Scientist: The target is a bacterial integron gene cassette protein, possibly a single domain of it, and the binder is a nanobody.

Target sequence: MKVKDRYWQAENSIRFANPEKATRPLLCEPKVSEDGVRIRLWLRNLAEGTGAGGAIVLLSRHEAAVLANAIDTRSNWIGEKTSDMPRIGVSVTETSTIIRFMECEGAGHIALPLADGERLASWLYDMADGCWRAHCGYVPEAAK

Starting nanobody: EVQLVESGGGLVQAGGSLRLSCVASGIDLSRSGTAWYRQPPGNERDWVATIRGYITLYADSVKGRFTVSRDNAKNTLYLQMNSLEPEDTATYYCWDRKRRIWGQGTLVTVSS

Where is the site?

Colleague: It is mostly helical, spanning target residues His62 to Thr73 and Glu118 to Cys131. Numbering is sequential along each chain, without an antibody scheme. Every structure and outcome here is a computer prediction, not a laboratory measurement.

The nanobody starts with framework Trp47 against the target's Asn69 and Thr73, and CDR2 Thr50 hydrogen-bonded to Asn69. Its Arg52, Ile55 and Leu57 in CDR2 and Arg97 in CDR3 also make contact. Each candidate is built from, and compared with, the best design so far, the parent sequence.

Scientist: What happens with I55F and R100G?

Colleague: The ranking is essentially unchanged, so the parent sequence stays. Phe55 keeps isoleucine's contact with the target's Ala65 and also reaches Ala128. In CDR3, glycine gives up Arg100's faint contact with target Glu118.

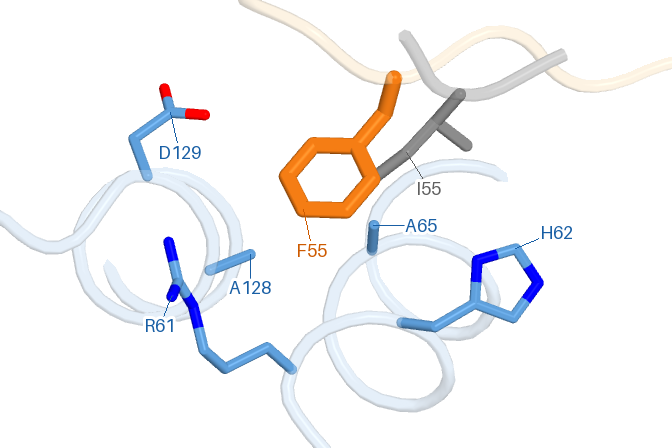
I55F near target Ala65 and Ala128, with the old side chain gray, the new one orange and target residues blue. Throughout, dashed lines are the polar contacts of just the one model drawn; the text goes by what most predictions agree on, which may be fewer bonds.

Scientist: And L57M with R97S?

Colleague: That ranks worse, with no reliable pose. Leu57 lies against the target's Val66 and Asn69, while Arg97 packs against Tyr125 and forms a salt bridge with Asp72. Serine cannot supply that charge, though either replacement could be responsible.

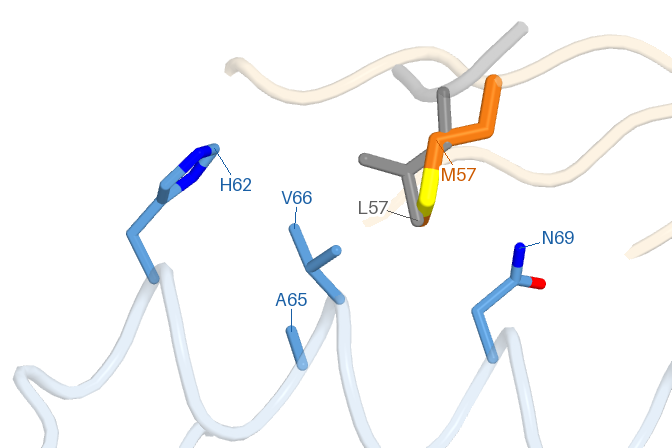
L57M near target Val66 and Asn69.

Scientist: How about R52Y and R100K?

Colleague: The modelled interface improves greatly, and this becomes the parent sequence. Tyr52 keeps arginine's packing on the target's Tyr125 but trades a salt bridge with Asp129 for a hydrogen bond to Asp126. Lys100 forms a salt bridge with target Glu118, and the backbone of nanobody Tyr54 now bonds to Asp129. Both replacements plausibly help.

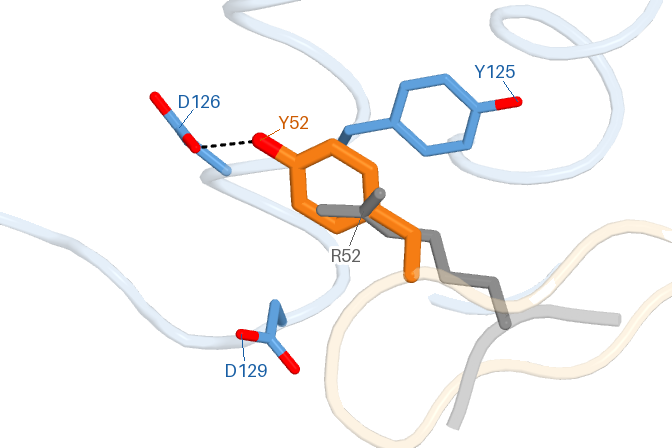
R52Y beside target Tyr125, Asp126 and Asp129.

Scientist: What do Y52K, L57S and R97F do?

Colleague: They rank far worse, and no placement is trustworthy. They remove the nanobody's Tyr52 ring, shorten Leu57 and neutralize Arg97. In the parent sequence, that arginine pairs with the target's Asp72 and hydrogen-bonds to Ser122 and the Glu118 backbone, which phenylalanine's side chain cannot do.

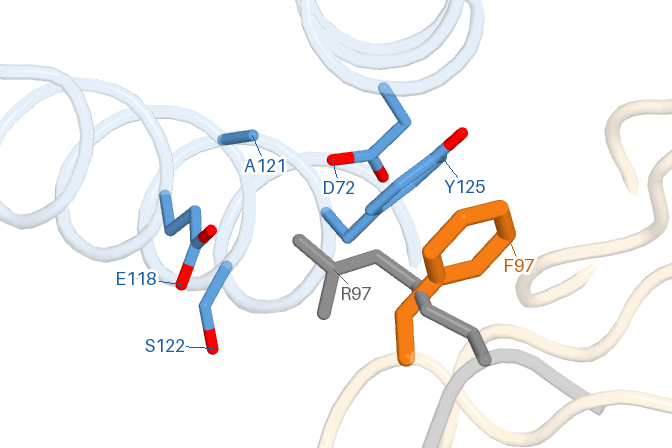
R97F near target Asp72, Glu118 and Ser122.

Scientist: Suppose we make G53R and I55K in CDR2?

Colleague: The modelled interface deteriorates sharply. Arg53 forms a salt bridge with the target's Asp129, which glycine only grazes. However, Lys55 loses isoleucine's packing on Ala65, Ala128 and Asp129, and nanobody Tyr54 loses its backbone bond. A charge probably suits that alanine patch poorly.

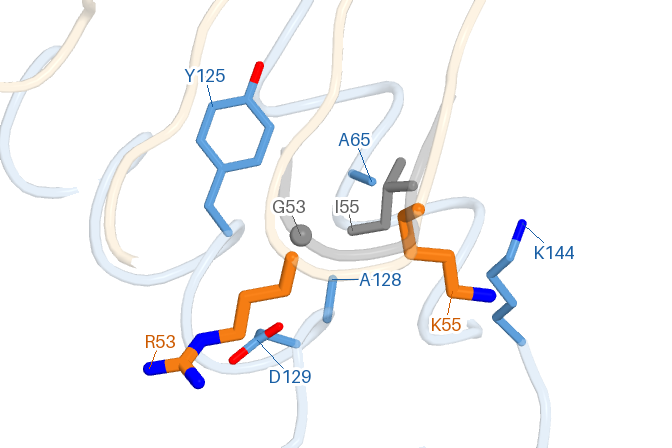
G53R and I55K near target Ala65, Ala128 and Asp129.

Scientist: What about Y54T with I55V?

Colleague: This candidate ranks better and is carried forward. Thr54 keeps the backbone bond to the target's Asp129 and adds another through its hydroxyl. Val55 leaves Ala65 but stays against Ala128 and Asp129, and nanobody Tyr52 gains packing on target Asp126. The smaller side chains may let the loop settle more snugly.

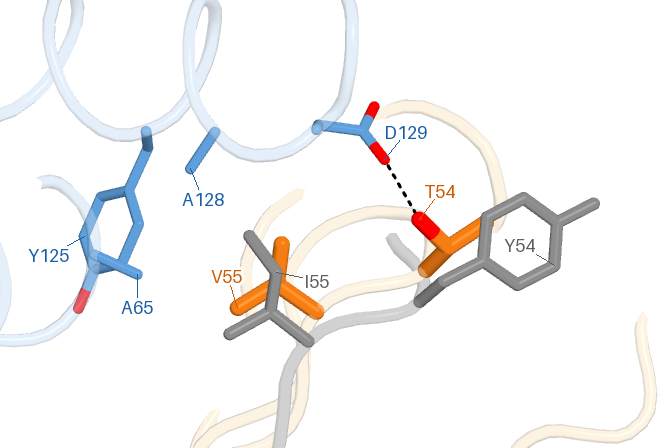
Y54T and I55V near target Ala128 and Asp129.

Scientist: How do T50I and T54E fare?

Colleague: Far worse. Ile50 packs on the target's Asn69 and Tyr125 but cannot keep threonine's hydrogen bond to Asn69. Glu54 loses both bonds to Asp129, possibly through charge repulsion, and the nanobody's Tyr52 and Val55 lose packing too.

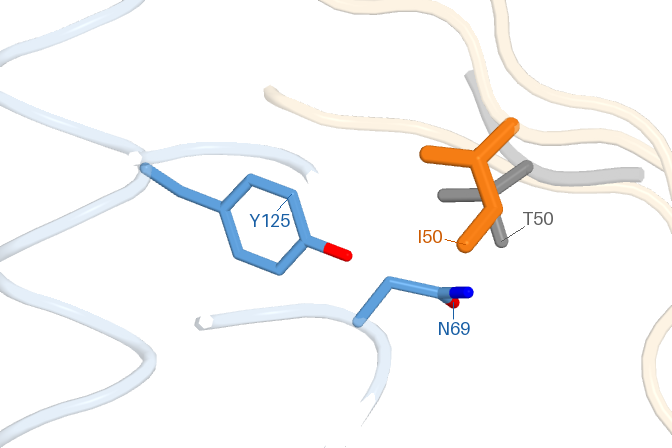
T50I beside target Asn69 and Tyr125.

Scientist: And G53Q together with R97N?

Colleague: The modelled interface deteriorates badly. Gln53 rests against the target's Asp129, but Asn97 reduces arginine's whole network to a hydrogen bond with Asp72. Nanobody Tyr52 and Val55 also shed packing. Losing the positive charge near Asp72 is a likely cause.

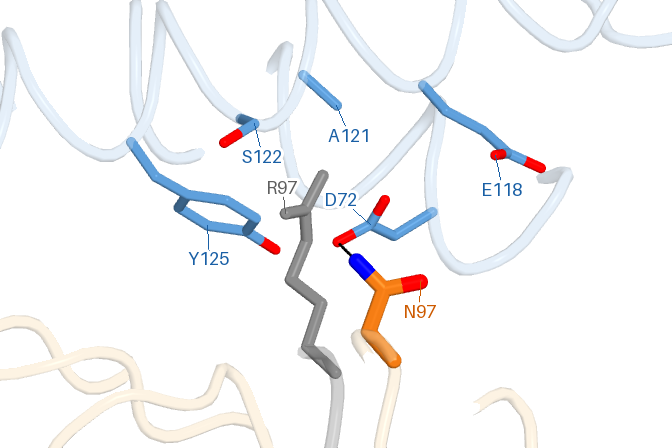
R97N near target Asp72, Ser122 and Tyr125.

Scientist: What comes of R31Q and L57F?

Colleague: They rank much worse. Position 31, in CDR1, has no stable contact either way. Phe57 touches the target's Ala65, Val66 and Asn69 as leucine does, but nanobody Thr54 loses a hydrogen bond, and Tyr52 and Val55 lose packing. The bulkier ring may displace CDR2.

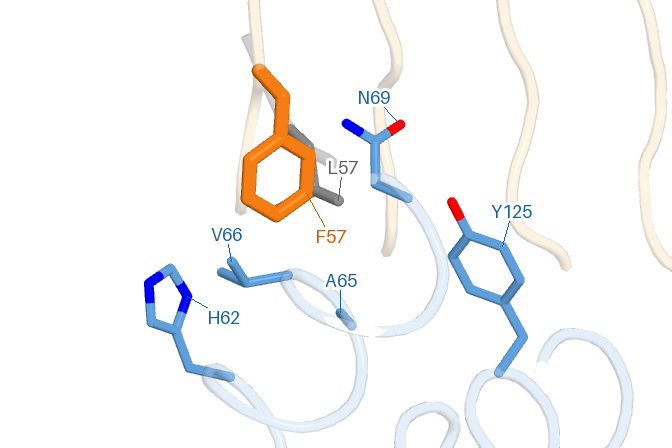
L57F near target Ala65, Val66 and Asn69.

Scientist: Take R31P with Y52K.

Colleague: It ranks far worse, without a dependable pose. Lysine removes the ring and hydroxyl that Tyr52 presents to the target's Tyr125 and Asp126. Nanobody Arg31 has no lasting contact to lose, but proline could distort CDR1.

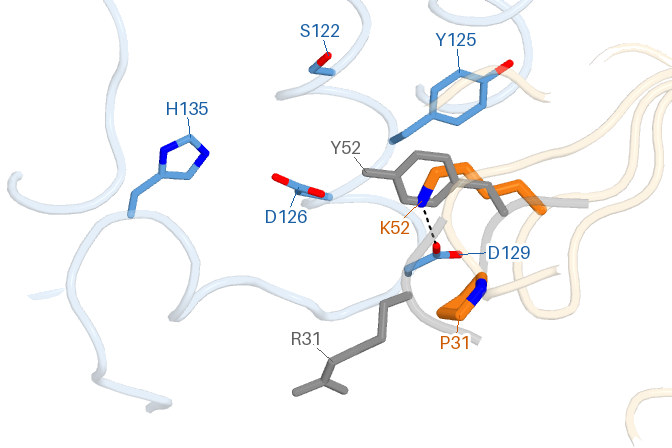
R31P and Y52K, with target Tyr125 and Asp126.

Scientist: What about G33R, G53R and R97H?

Colleague: The modelled interface improves, giving a new parent sequence. Where CDR1 glycine has no steady contact, Arg33 forms a salt bridge with the target's Asp72, hydrogen-bonds to Ser122 and packs on Tyr125. It apparently takes over from nanobody Arg97, whose histidine replacement contacts only Asp72, with a hydrogen bond.

Arg53 again pairs with target Asp129, and nanobody Val55 and Leu57 now reach Tyr125. No replacement earns the credit alone, but seeing G53R here points toward I55K as the earlier problem.

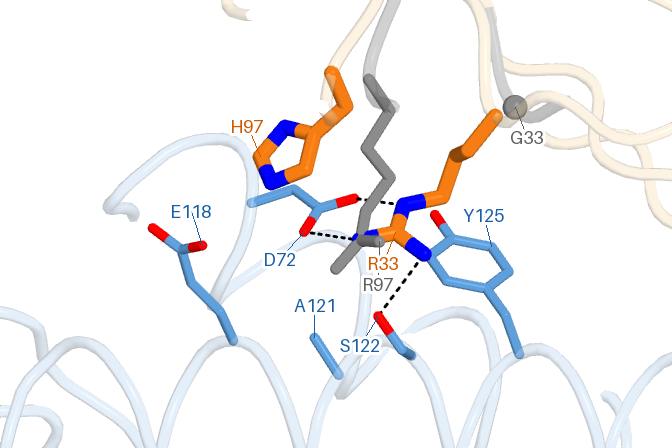
G33R and R97H near target Asp72, Ser122 and Tyr125.

Scientist: How do R53Q, L57T and K98L turn out?

Colleague: They rank far worse, and the placement is uncertain. Glutamine cannot keep Arg53's salt bridge with the target's Asp129, and threonine offers less nonpolar surface than Leu57. Lys98 in CDR3 has no stable contact, so contacts say little about its part.

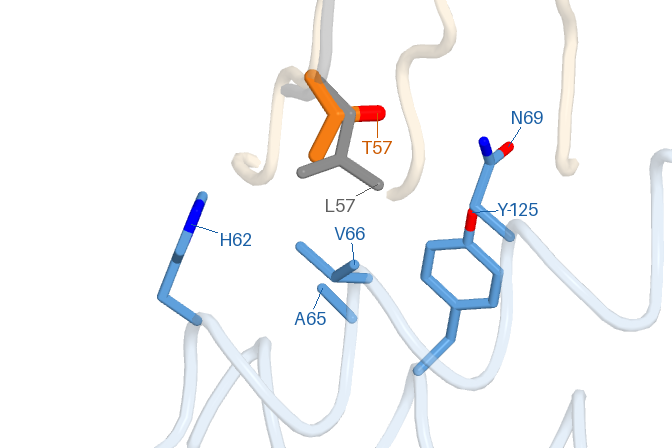
L57T laid onto the parent sequence's pose, near target Ala65, Val66 and Tyr125.

Scientist: And R33N with L57M?

Colleague: The modelled interface deteriorates severely, leaving no credible pose. Asparagine lacks the reach and charge that Arg33 brings to the target's Asp72. Methionine is hydrophobic like Leu57 but unbranched and more flexible, so it may contribute.

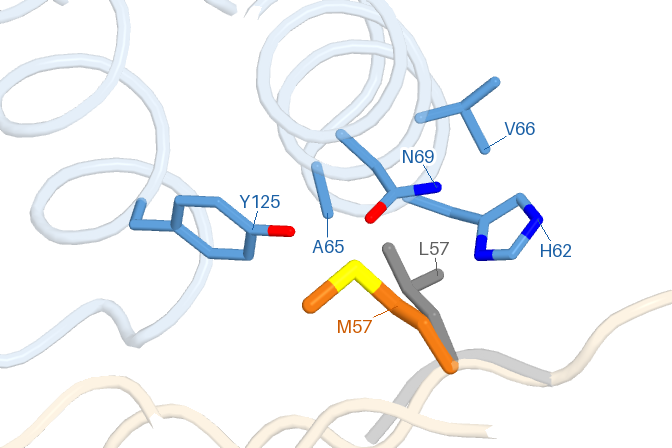
L57M near target Val66 and Asn69, superimposed on the parent sequence's pose.

Scientist: What of R31Y, R33F and Y52E?

Colleague: This candidate ranks far worse and has no reliable placement. Position 31 has no steady contact to give up, but Phe33 removes the charge facing the target's Asp72. Glu52 puts an acid where tyrosine bonds to target Asp126, which probably invites repulsion.

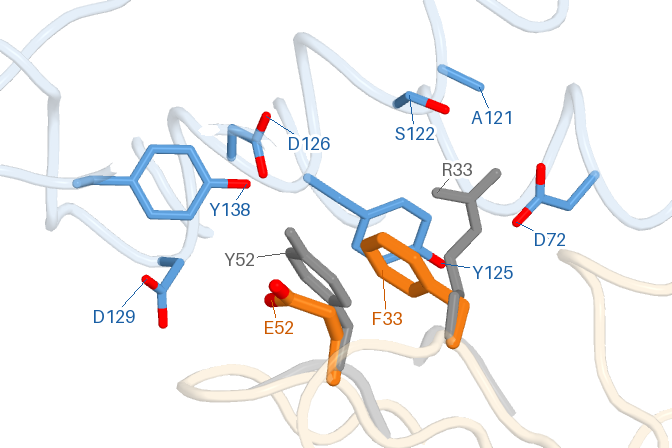
R33F and Y52E laid onto the parent sequence's pose, near target Asp72, Tyr125 and Asp126.

Scientist: Suppose we pair R33G with L57M?

Colleague: That ranks much worse, with the pose unresolved. Earlier designs manage with Gly33, but they have Arg97. Here neither nanobody position offers an arginine to the target's Asp72. Methionine's own effect remains unknown, since it always accompanies the loss of that salt bridge.

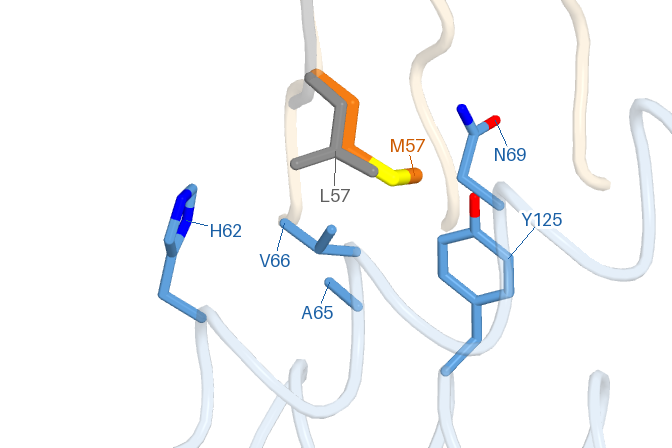
L57M overlaid on the parent sequence's pose, beside target Ala65, Asn69 and Tyr125.

Scientist: What happens with R31I and H97N?

Colleague: The ranking holds about level, and the parent sequence is retained. Ile31, like arginine, makes no stable contact. Asn97 only brushes the target's Asp72, losing histidine's hydrogen bond. This suggests position 97 matters less once nanobody Arg33 is present.

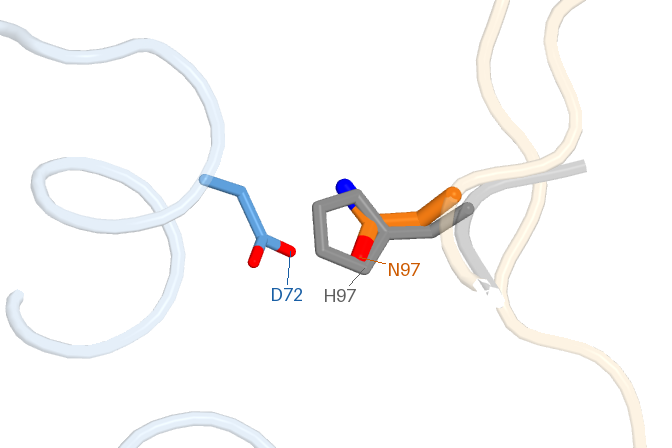
H97N beside target Asp72.

Scientist: And R31Q with L57I?

Colleague: There is no real change, so the parent sequence stands. Gln31 again has no steady contact. Ile57 loses the target's Val66 but keeps Ala65, Asn69 and Tyr125, so a similar branched side chain seems adequate. It also makes phenylalanine the likelier culprit in the earlier R31Q candidate.

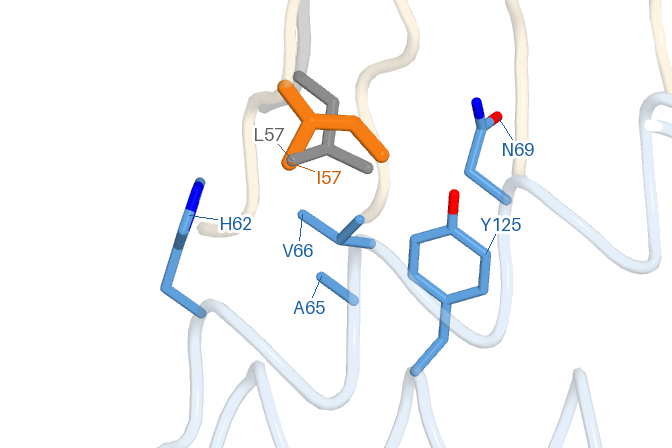
L57I near target Ala65, Val66, Asn69 and Tyr125.

Scientist: How about Y52T and L57N?

Colleague: The modelled interface deteriorates greatly, with no convincing pose. Threonine is probably too short to reproduce Tyr52's contacts with the target's Tyr125 and Asp126. Asparagine puts a polar amide where Leu57 covers target Ala65 and Val66.

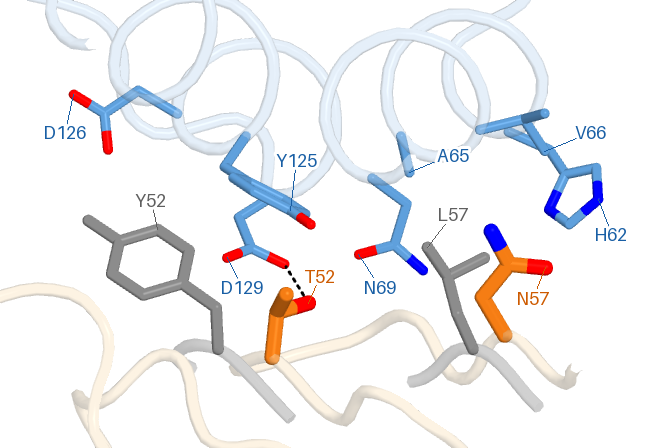
Y52T and L57N laid onto the parent sequence's pose, near target Val66, Tyr125 and Asp126.

Scientist: Which design is best overall?

Colleague: The one carrying G33R, R52Y, G53R, Y54T, I55V, R97H and R100K. It ranks far better than the start, and its predicted interface is confident.

Final nanobody: EVQLVESGGGLVQAGGSLRLSCVASGIDLSRSRTAWYRQPPGNERDWVATIYRTVTLYADSVKGRFTVSRDNAKNTLYLQMNSLEPEDTATYYCWDHKRKIWGQGTLVTVSS

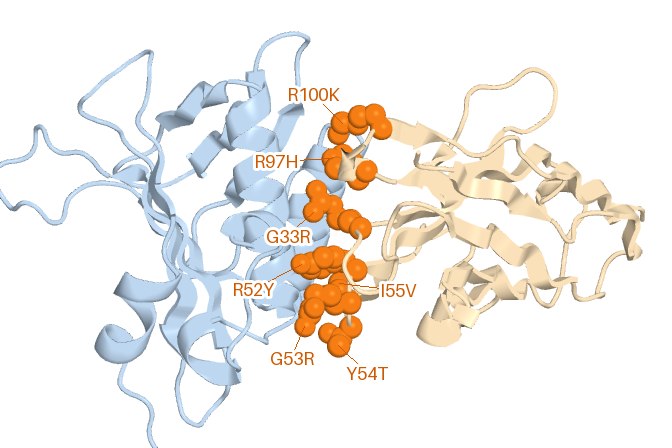
The final complex, with the target pale blue, the nanobody pale orange and side chains that differ from the start as orange spheres.

Scientist: So what does this target want from a binder?

Colleague: The predictions favor well-placed positive charges against its acidic residues: nanobody Arg33, or otherwise Arg97, at target Asp72, Arg53 at Asp129 and Lys100 at Glu118. They favor hydroxyls on the nanobody's Thr50, Tyr52 and Thr54, bonding to target Asn69, Asp126 and Asp129 respectively.

For packing, they favor Tyr52's ring against target Tyr125, a compact hydrophobic residue such as valine at nanobody position 55, and leucine or isoleucine at 57. Framework Trp47 also contributes contacts, though it is never varied. Position 31 tolerates glutamine or isoleucine, and 97 accepts asparagine when Arg33 is present.

They disfavor leaving target Asp72 without an arginine, replacing nanobody Tyr52, or putting an acid at 54, lysine at 55, or a polar or aromatic residue at 57. Because the replacements always come in groups, each of these preferences is an inference.